Designing a minibinder against a glyoxalase-family protein

The target is a small protein of the glyoxalase/bleomycin resistance/extradiol dioxygenase family. The binding site spans two of its helices and the loops near them, offering exposed backbone, charged side chains and some nonpolar surface. The binder has 64 residues, arranged as an acidic N-terminal tail followed by two helices. All structures and binding effects described here come from computation, and none has been measured in a laboratory.

Target sequence: MNIAHVALWTRSLDAQVQFWETVFGGRSNDRYVSKNRPGFKSHFITLDDGPTIELMTLPGLPSAPSHPEFVGWAHIAINVGSKAQVDSMAAQAQASGSLLSAPRMTGDGFYEAVIADPDGNRIELVGA

Starting binder: GEEEEEELSLEERLERFLTFLRNQAQQVRVGLEASKKTGNPEIAIAAVKMAAANIKRQLERLLQ

Predicted structure:
């Protein structure tokens, strides 16, 4: 078994595509527009490895809860290859105001930082 | 299946690619500044490597 894709809802489909392309170098397919579900649009983002990222939108999506922790999927974690890559990506996130947690060694022995996507979703960047 | 929208024009794709390149240059600049502040040259090297890989992937998409 493997995870085929992970999916997220967004009100800002263009911002999400640009984020994945710019930050992770993801490749996006062309925009899908549903005939059967009016206003539904999506992209699939392919990284070098692992599941694809499905970005989806519908009209009138409610906002996510404002509390930093709530019941549901909390984050995804992406291996970025090295501690230096974690530090570089964290610096870029800090410069753009999207760094949620600075790089550190975790208690379970990983070097990681946490950044926000355009909707405030948490992405863990994991080195080596 | 569901229908897909028409693809962007070549001019629109090139304009998006140019914007993407400017963003990659800025990310390298930020990596260099982080390298200088920490004294760790590997941060700048990592930023350049990421930008190169990101540009390669977006160029491949543009040429399809």
């Amino acid at each position: 078994m493997n995870i085929a894709h992970v999916a997220l809802w967004t009100r800002s489909l263009d911002a999400q595509v640009q984020f994945w392309e710019t930050v992770f170098g993801g490749r996006s397919n062309d925009r899908y527009v549903s005939k059967n579900r009016p206003g539904f649009k999506s992209h699939f983002i392919t990284l070098d490895d692992g599941p694809t990222i499905e970005l989806m939108t519908l009209p009138g999506l409610p906002s996510a809860p404002s509390h930093p922790e709530f019941v549901g999927w909390a984050h995804i974690a992406i291996n970025v290859g090295s501690k230096a890559q974690v530090d570089s990506m964290a610096a870029q996130a800090q410069a753009s105001g999207s760094l949620l947690s600075a790089p550190r060694m975790t208690g379970d022995g990983f070097y990681e930082a946490v950044i926000a996507d355009p909707d405030g979703n948490r992405i863990e960047l994991v080195g080596a | 299946g569901e229908e897909e929208e028409e693809e962007l024009s070549l001019e629109e794709r090139l304009e998006r690619f140019l914007t993407f390149l400017r963003n990659q240059a800025q990310q390298v600049r930020v990596g260099l500044e982080a390298s200088k502040k920490t004294g760790n040259p590997e941060i700048a090297i990592a930023a350049v490597k990421m930008a190169a890989a990101n540009i390669k992937r977006q160029l491949e998409r543009l040429l399809q």

At the start, the binder's first helix touches target Thr22 and the helical face around Gln92. Its second helix runs from target Ala84 and Gln85, past Gly25, to a charged patch that includes Glu21, Arg27, Asp30 and Asp48. Every mutation is in the binder, and each variant is compared with the parent, the best design up to that point.

The first variant is E4S/M50L. Glu4, in the tail, only grazes target Arg31, while Met50, in the second helix, rests on target Gln85 and Met89. It ranks about level with the parent, which is kept. Ser4 is just as peripheral, and Leu50 reaches the same two partners, suggesting that either nonpolar side chain can cover this spot.

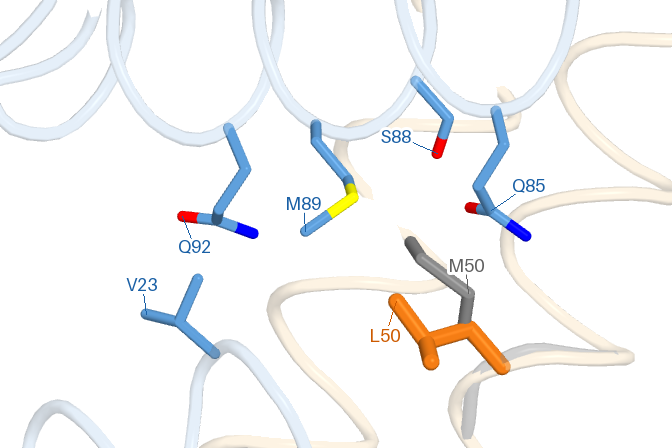
M50L near target Gln85 and Met89, with the old side chain in gray, the new one in orange and target residues in blue. Only one of the repeated predictions is pictured each time, with dashes for its possible hydrogen bonds; the text follows the consensus of the predictions, so the two can differ.

E42D shortens an acidic residue of the second helix that barely reaches target Ala84. Predicted binding is essentially unchanged, and the mutation is dropped. Asp42 makes the same marginal contact, so there is probably little here to gain or lose.

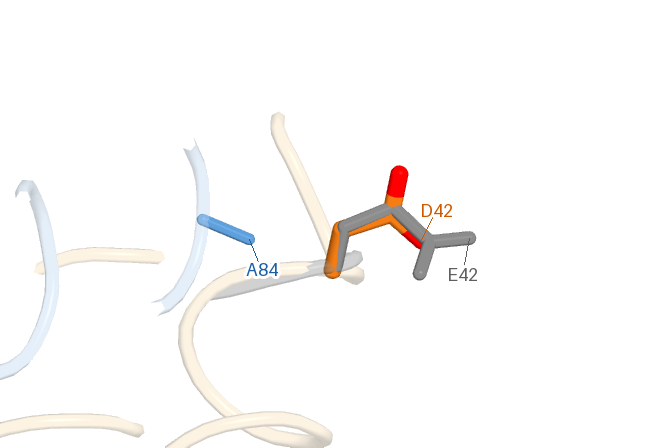
E42D beside target Ala84.

I43L/R61E alters both ends of the second helix. Ile43 lies against target Asp87 and Ser88, while Arg61 forms salt bridges with target Glu21 and Asp30 and hydrogen-bonds to the Ser28 backbone. The pair is predicted to impair binding and is discarded. Leu43 keeps only Asp87, and Glu61 merely leans on target Arg27. Placing a carboxylate near two target acids could be costly, but so could the reduced packing at position 43.

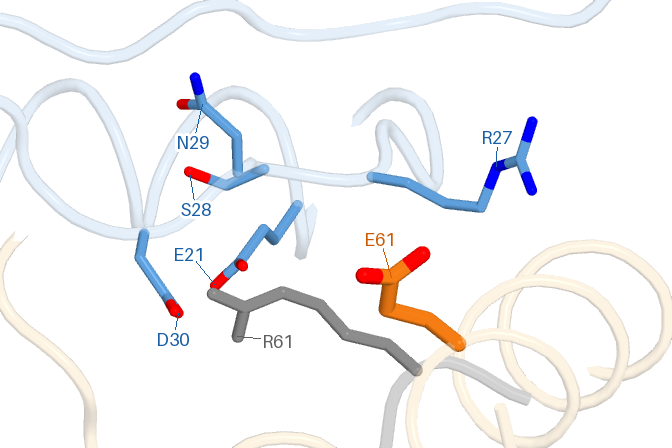
R61E among target Glu21, Arg27, Ser28 and Asp30.

E5R reverses the charge of a tail residue that only brushes target Arg31. This is predicted to stabilize the complex, and the variant becomes the parent. Arg5 hydrogen-bonds to the backbone of target Asp30 and lies against Asp30 and Tyr32. Neighboring binder Glu4 also engages target Tyr32 and forms a backbone hydrogen bond with Val33. A long, positive hydrogen-bond donor seems to anchor the otherwise acidic tail along this loop.

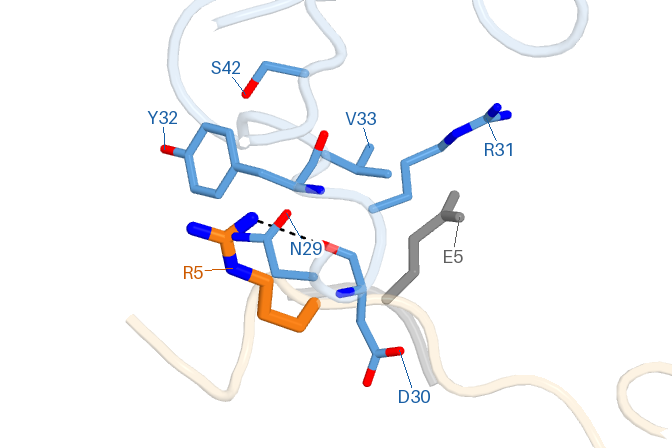
E5R with target Asp30, Arg31, Tyr32 and Val33.

Next comes E4G/Q27N. Glu4 now contacts target Tyr32, Val33 and Lys35, while Gln27, in the first helix, hydrogen-bonds to the backbone of target Thr22 and touches Gln92. The variant ranks better and takes over as parent. Gly4 retains only the backbone bond to Val33, and Asn27 only the packing on Gln92, although binder Phe20 and Asn23 gain contacts with target Glu21 and Thr22. The first helix may settle more comfortably, but neither mutation can be credited alone.

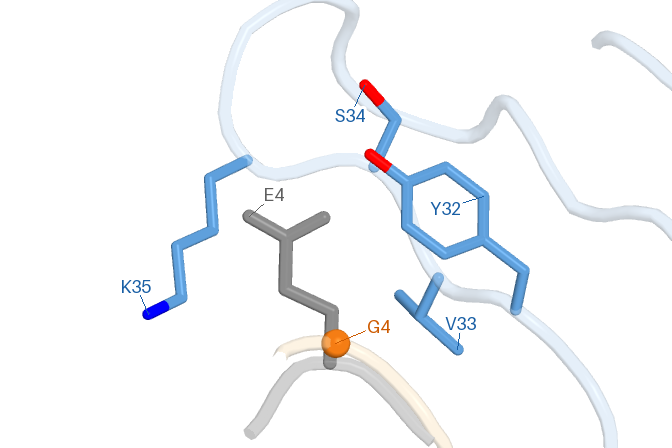
E4G alongside target Tyr32, Val33 and Lys35.

E7K/R57E makes two charge reversals. Glu7, in the tail, sits near the like-charged target Asp30, and Arg57, in the second helix, touches target Gly25 and Arg27 and pairs with Asp48. Expected affinity hardly moves, so the parent stays. Lys7 scarcely reaches Asp30, while Glu57 forms a salt bridge with Arg27. With both charges available on the target here, one ion pair may simply replace another.

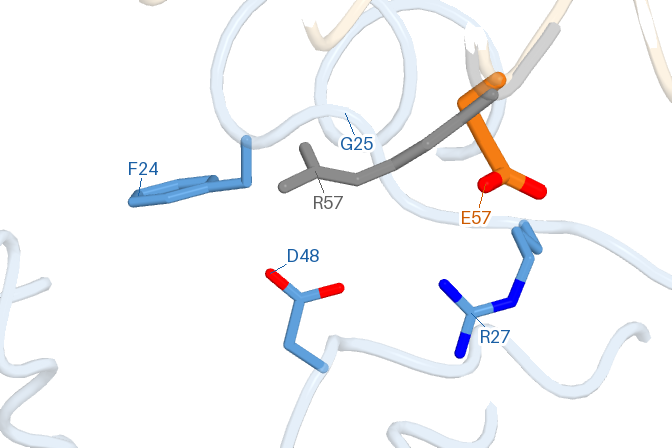
R57E between target Arg27 and Asp48.

Q24F replaces a first-helix glutamine that hydrogen-bonds to the backbone of target Thr22. The mutation is expected to reduce affinity and is not kept. Phe24 touches Thr22, but its ring cannot supply that bond. Binder Asn54 also loses its own bond to Thr22 and its contact with target Gly25, so the bulky ring probably disturbs a small polar network.

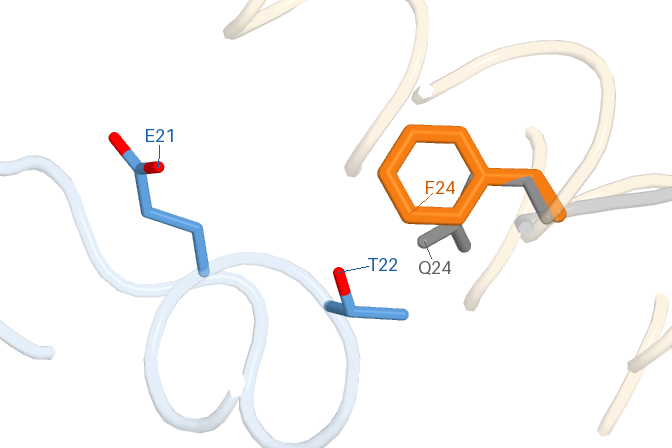
Q24F next to target Glu21 and Thr22.

G4Q/R5D returns to the tail, where Gly4 pairs with the backbone of target Val33 and Arg5 holds target Asp30 and Tyr32. The model predicts a destabilized complex, and the parent stands. Neither new residue keeps a steady contact, and binder Glu6 slips off Val33. A short acid is plausibly a poor substitute for arginine near Asp30, though Gln4 may contribute.

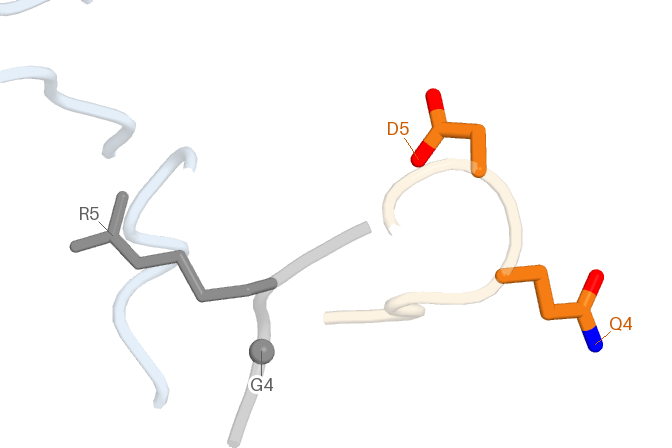
G4Q/R5D, with the old binder laid onto the new pose and no target residue near enough to draw.

R61K changes a residue that, in this parent, pairs with target Asp30 and bonds to the Ser28 backbone. The two designs rank alike, and arginine is retained. Lys61 keeps the Ser28 bond and pairs with target Glu21 instead, so the acidic patch appears to accept either cation.

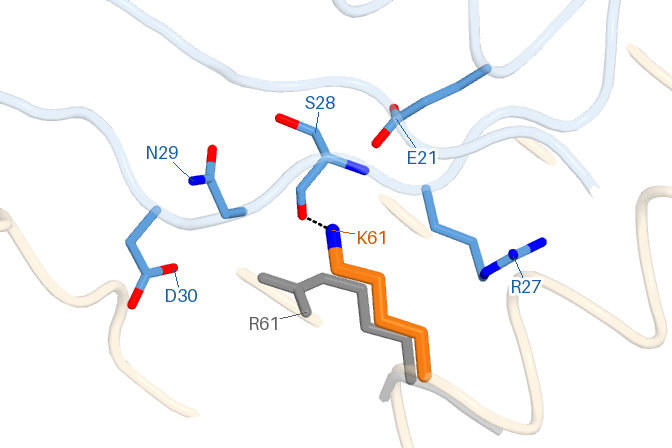
R61K near target Glu21, Ser28 and Asp30.

In E3A/E12Q, the tail's Glu3 starts with a salt bridge to target Lys35, whereas Glu12, in the first helix, has no lasting target contact. No real change in binding is predicted, and neither mutation is adopted. Ala3 just grazes target Tyr32, and Gln12 stays out of the interface. The lost salt bridge was probably worth little, as is common for exposed ion pairs on flexible ends.

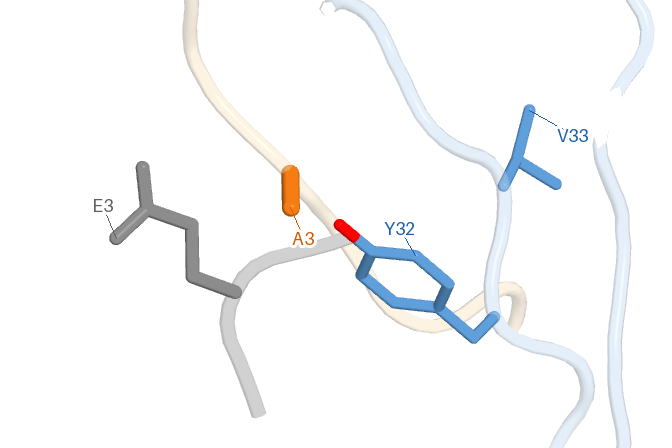
E3A near target Tyr32 and Val33, with the old binder laid onto the new pose.

E7Q/N54Q neutralizes the acid near target Asp30 and lengthens Asn54, a second-helix residue that bonds to the target Thr22 backbone and rests on Gly25. Binding is predicted to diminish sharply, and the variant is rejected. Gln7 barely meets Asp30, while Gln54 still touches Gly25 but moves its hydrogen bond to the target Val23 backbone. Since position 7 accepted lysine in an earlier pair, suspicion falls on the longer amide's fit, although the contacts do not explain so large a loss.

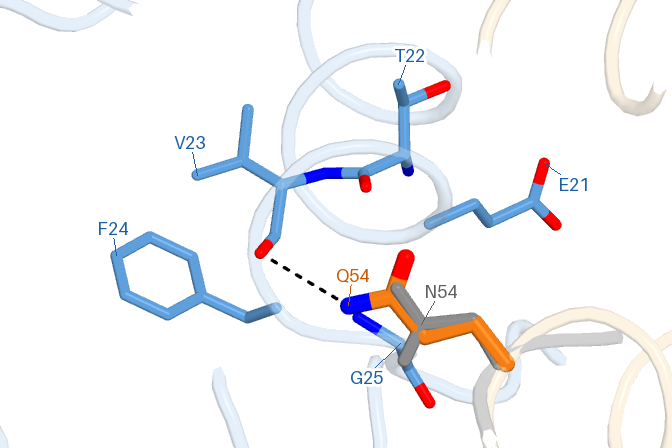
N54Q against target Thr22, Val23 and Gly25.

R16E/N54M changes Arg16, a first-helix residue without a steady target partner, together with the same Asn54 on target Thr22 and Gly25. This variant ranks far worse and is set aside. Glu16 finds no partner either. Met54 spreads over target Thr22 through Gly25 without a hydrogen bond, and the tail loses its bonds to target Asp30 and Val33. A flexible side chain at 54 may seat the helix poorly, or the charge reversal at 16 may do harm.

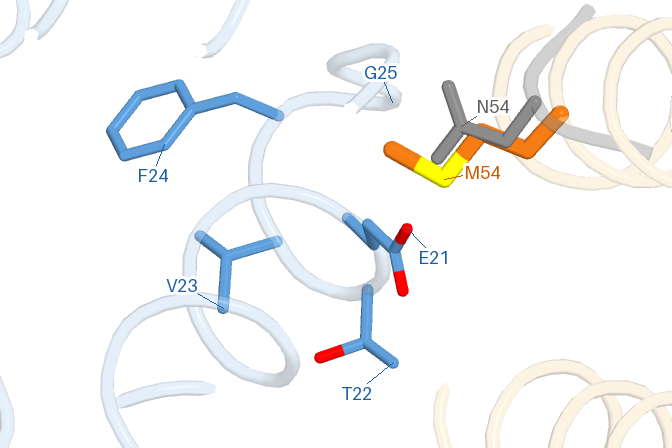
N54M over target Thr22, Val23, Phe24 and Gly25.

G4E/R5E restores the tail's original glutamates in place of Gly4, bonded to target Val33, and Arg5, on target Asp30 and Tyr32. It is predicted to impair binding, so the parent remains. Glu4 keeps the backbone bond and adds a salt bridge to target Lys35, but Glu5 loses arginine's contacts and sits near the like-charged Asp30. Together with E5R and G4Q/R5D, this suggests that an acid suits position 5 poorly.

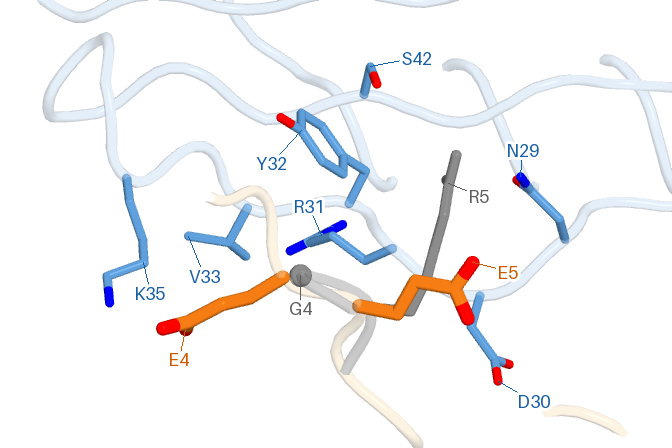
G4E/R5E along target Asp30, Tyr32, Val33 and Lys35.

R16Y/R57H replaces two arginines, the unpartnered Arg16 and Arg57, which touches target Gly25 and Arg27 and pairs with Asp48. Predicted stability is much the same, and the pair is not carried forward. Tyr16 hydrogen-bonds to target Glu21, and His57 to Arg27. These bonds may offset the lost salt bridge, which again looks dispensable.

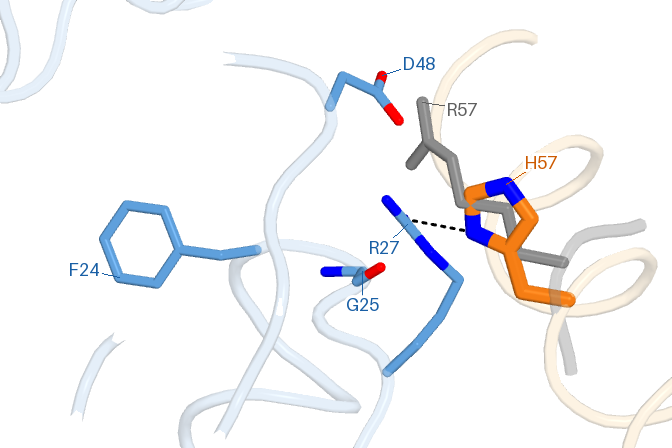
R57H near target Gly25, Arg27 and Asp48.

E6H changes a tail residue that lies on target Val33 and shares a backbone hydrogen bond with Arg31. The ranking barely shifts, leaving the parent in place. His6 preserves both contacts, as might be expected where the main chain does the hydrogen bonding.

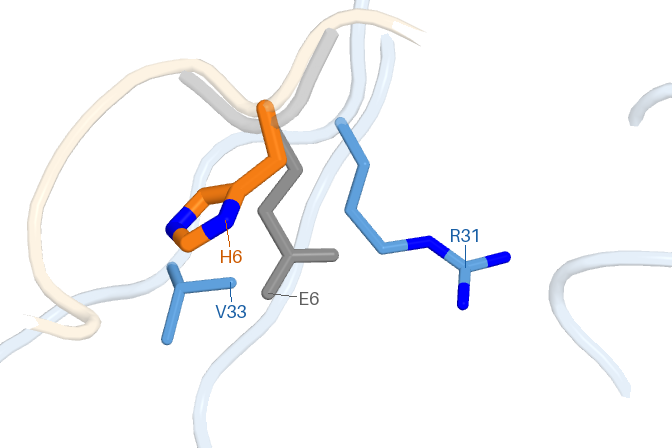
E6H beside target Arg31 and Val33.

V30A trims a first-helix side chain nestled against target Ala91, Gln92 and Ala95. Affinity is expected to stay about level, and valine is kept. Ala30 reaches only Gln92, so the contacts with the two alanines seem to contribute little.

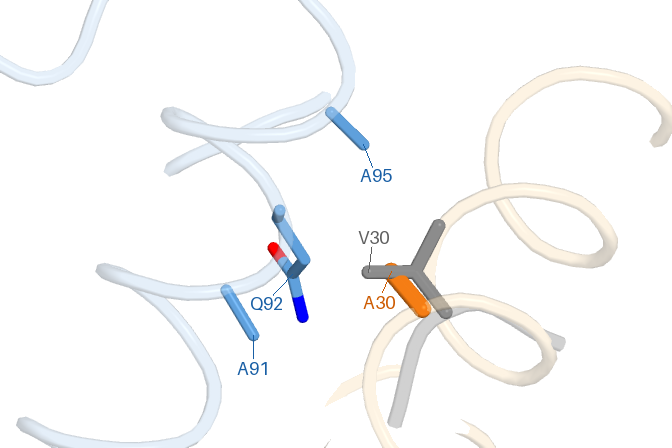
V30A facing target Ala91, Gln92 and Ala95.

V30I/N54F enlarges that valine on target Ala91, Gln92 and Ala95, and replaces Asn54 at target Thr22 and Gly25. The combination is predicted to boost binding and becomes the new parent. Ile30 keeps the same three partners. Phe54 gives up the hydrogen bond and lies across target Val23, Phe24 and Gly25, while binder Arg61 regains its salt bridge to target Glu21. Methionine covered this stretch too, so nonpolar contact alone is an unlikely explanation. A rigid, flat ring may fit better than a flexible chain, though Ile30 could share the credit.

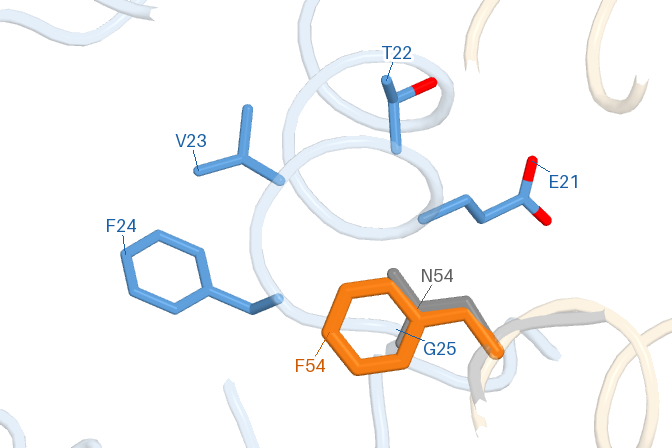
N54F across target Val23, Phe24 and Gly25.

R61A removes the side chain that now pairs with target Glu21 and Asp30 and bonds to Ser28. The variant ranks about even with the parent and is not adopted. Ala61 touches only target Arg27, suggesting that those exposed polar contacts bring little net benefit. Any harm from R61E earlier therefore more likely came from adding an acid than from losing arginine.

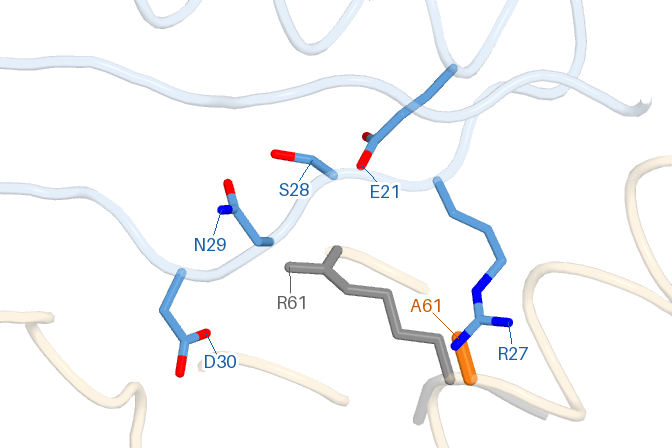
R61A near target Glu21, Arg27, Ser28 and Asp30.

R16H/A46G changes Arg16, which in this parent forms a salt bridge with target Asp14, and Ala46, which sits in the second helix against target Ala84 and Gln85. The pair is expected to reduce affinity and is left out. His16 hydrogen-bonds to target Glu21 instead, and Gly46 barely reaches target Ser88. Glycine removes a packing methyl group and tends to loosen helices, but the lost salt bridge could also matter.

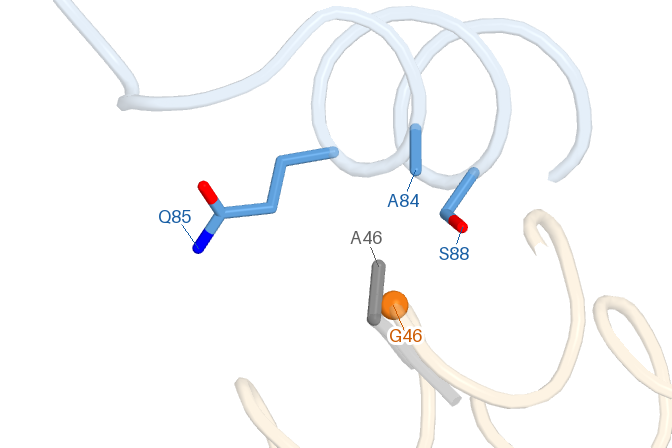
A46G by target Ala84, Gln85 and Ser88.

The best design overall is the V30I/N54F variant, which carries E4G/E5R/Q27N/V30I/N54F relative to the start. It ranks far better than the starting binder, and its interface is predicted with confidence.

Final binder: GEEGREELSLEERLERFLTFLRNQAQNVRIGLEASKKTGNPEIAIAAVKMAAAFIKRQLERLLQ

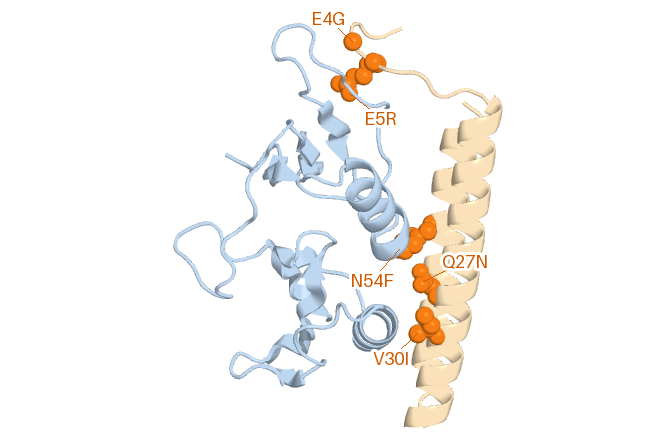
The final complex, with the target in pale blue, the binder in pale orange and side chains that differ from the start as orange spheres.

The predictions favor a tail that pairs through its backbone, at positions 4 and 6, with target Val33 and Arg31, and an arginine at 5 against target Asp30 and Tyr32. They also favor glutamine at 24, bonded to the target Thr22 backbone. These two side chains have the clearest support, because each position was changed alone. Gly4 with Asn27, and Ile30 with Phe54, are favored as pairs, the latter placing an aromatic ring over target Val23 through Gly25.

Against the target helix running from Ala84 to Ala95, the modelled interface uses nonpolar side chains: isoleucine at 43, alanine at 46, methionine or leucine at 50, and an aliphatic residue at 30. Positions 3, 6, 42, 57 and 61 tolerate the substitutions that left the ranking level, so their side chains and salt bridges deserve lower priority. The predictions argue against an acid at 5 and phenylalanine at 24. With less certainty, since each came with another mutation, they also disfavor glutamine or methionine at 54, glycine at 46, leucine at 43, and glutamate at 16 or 61.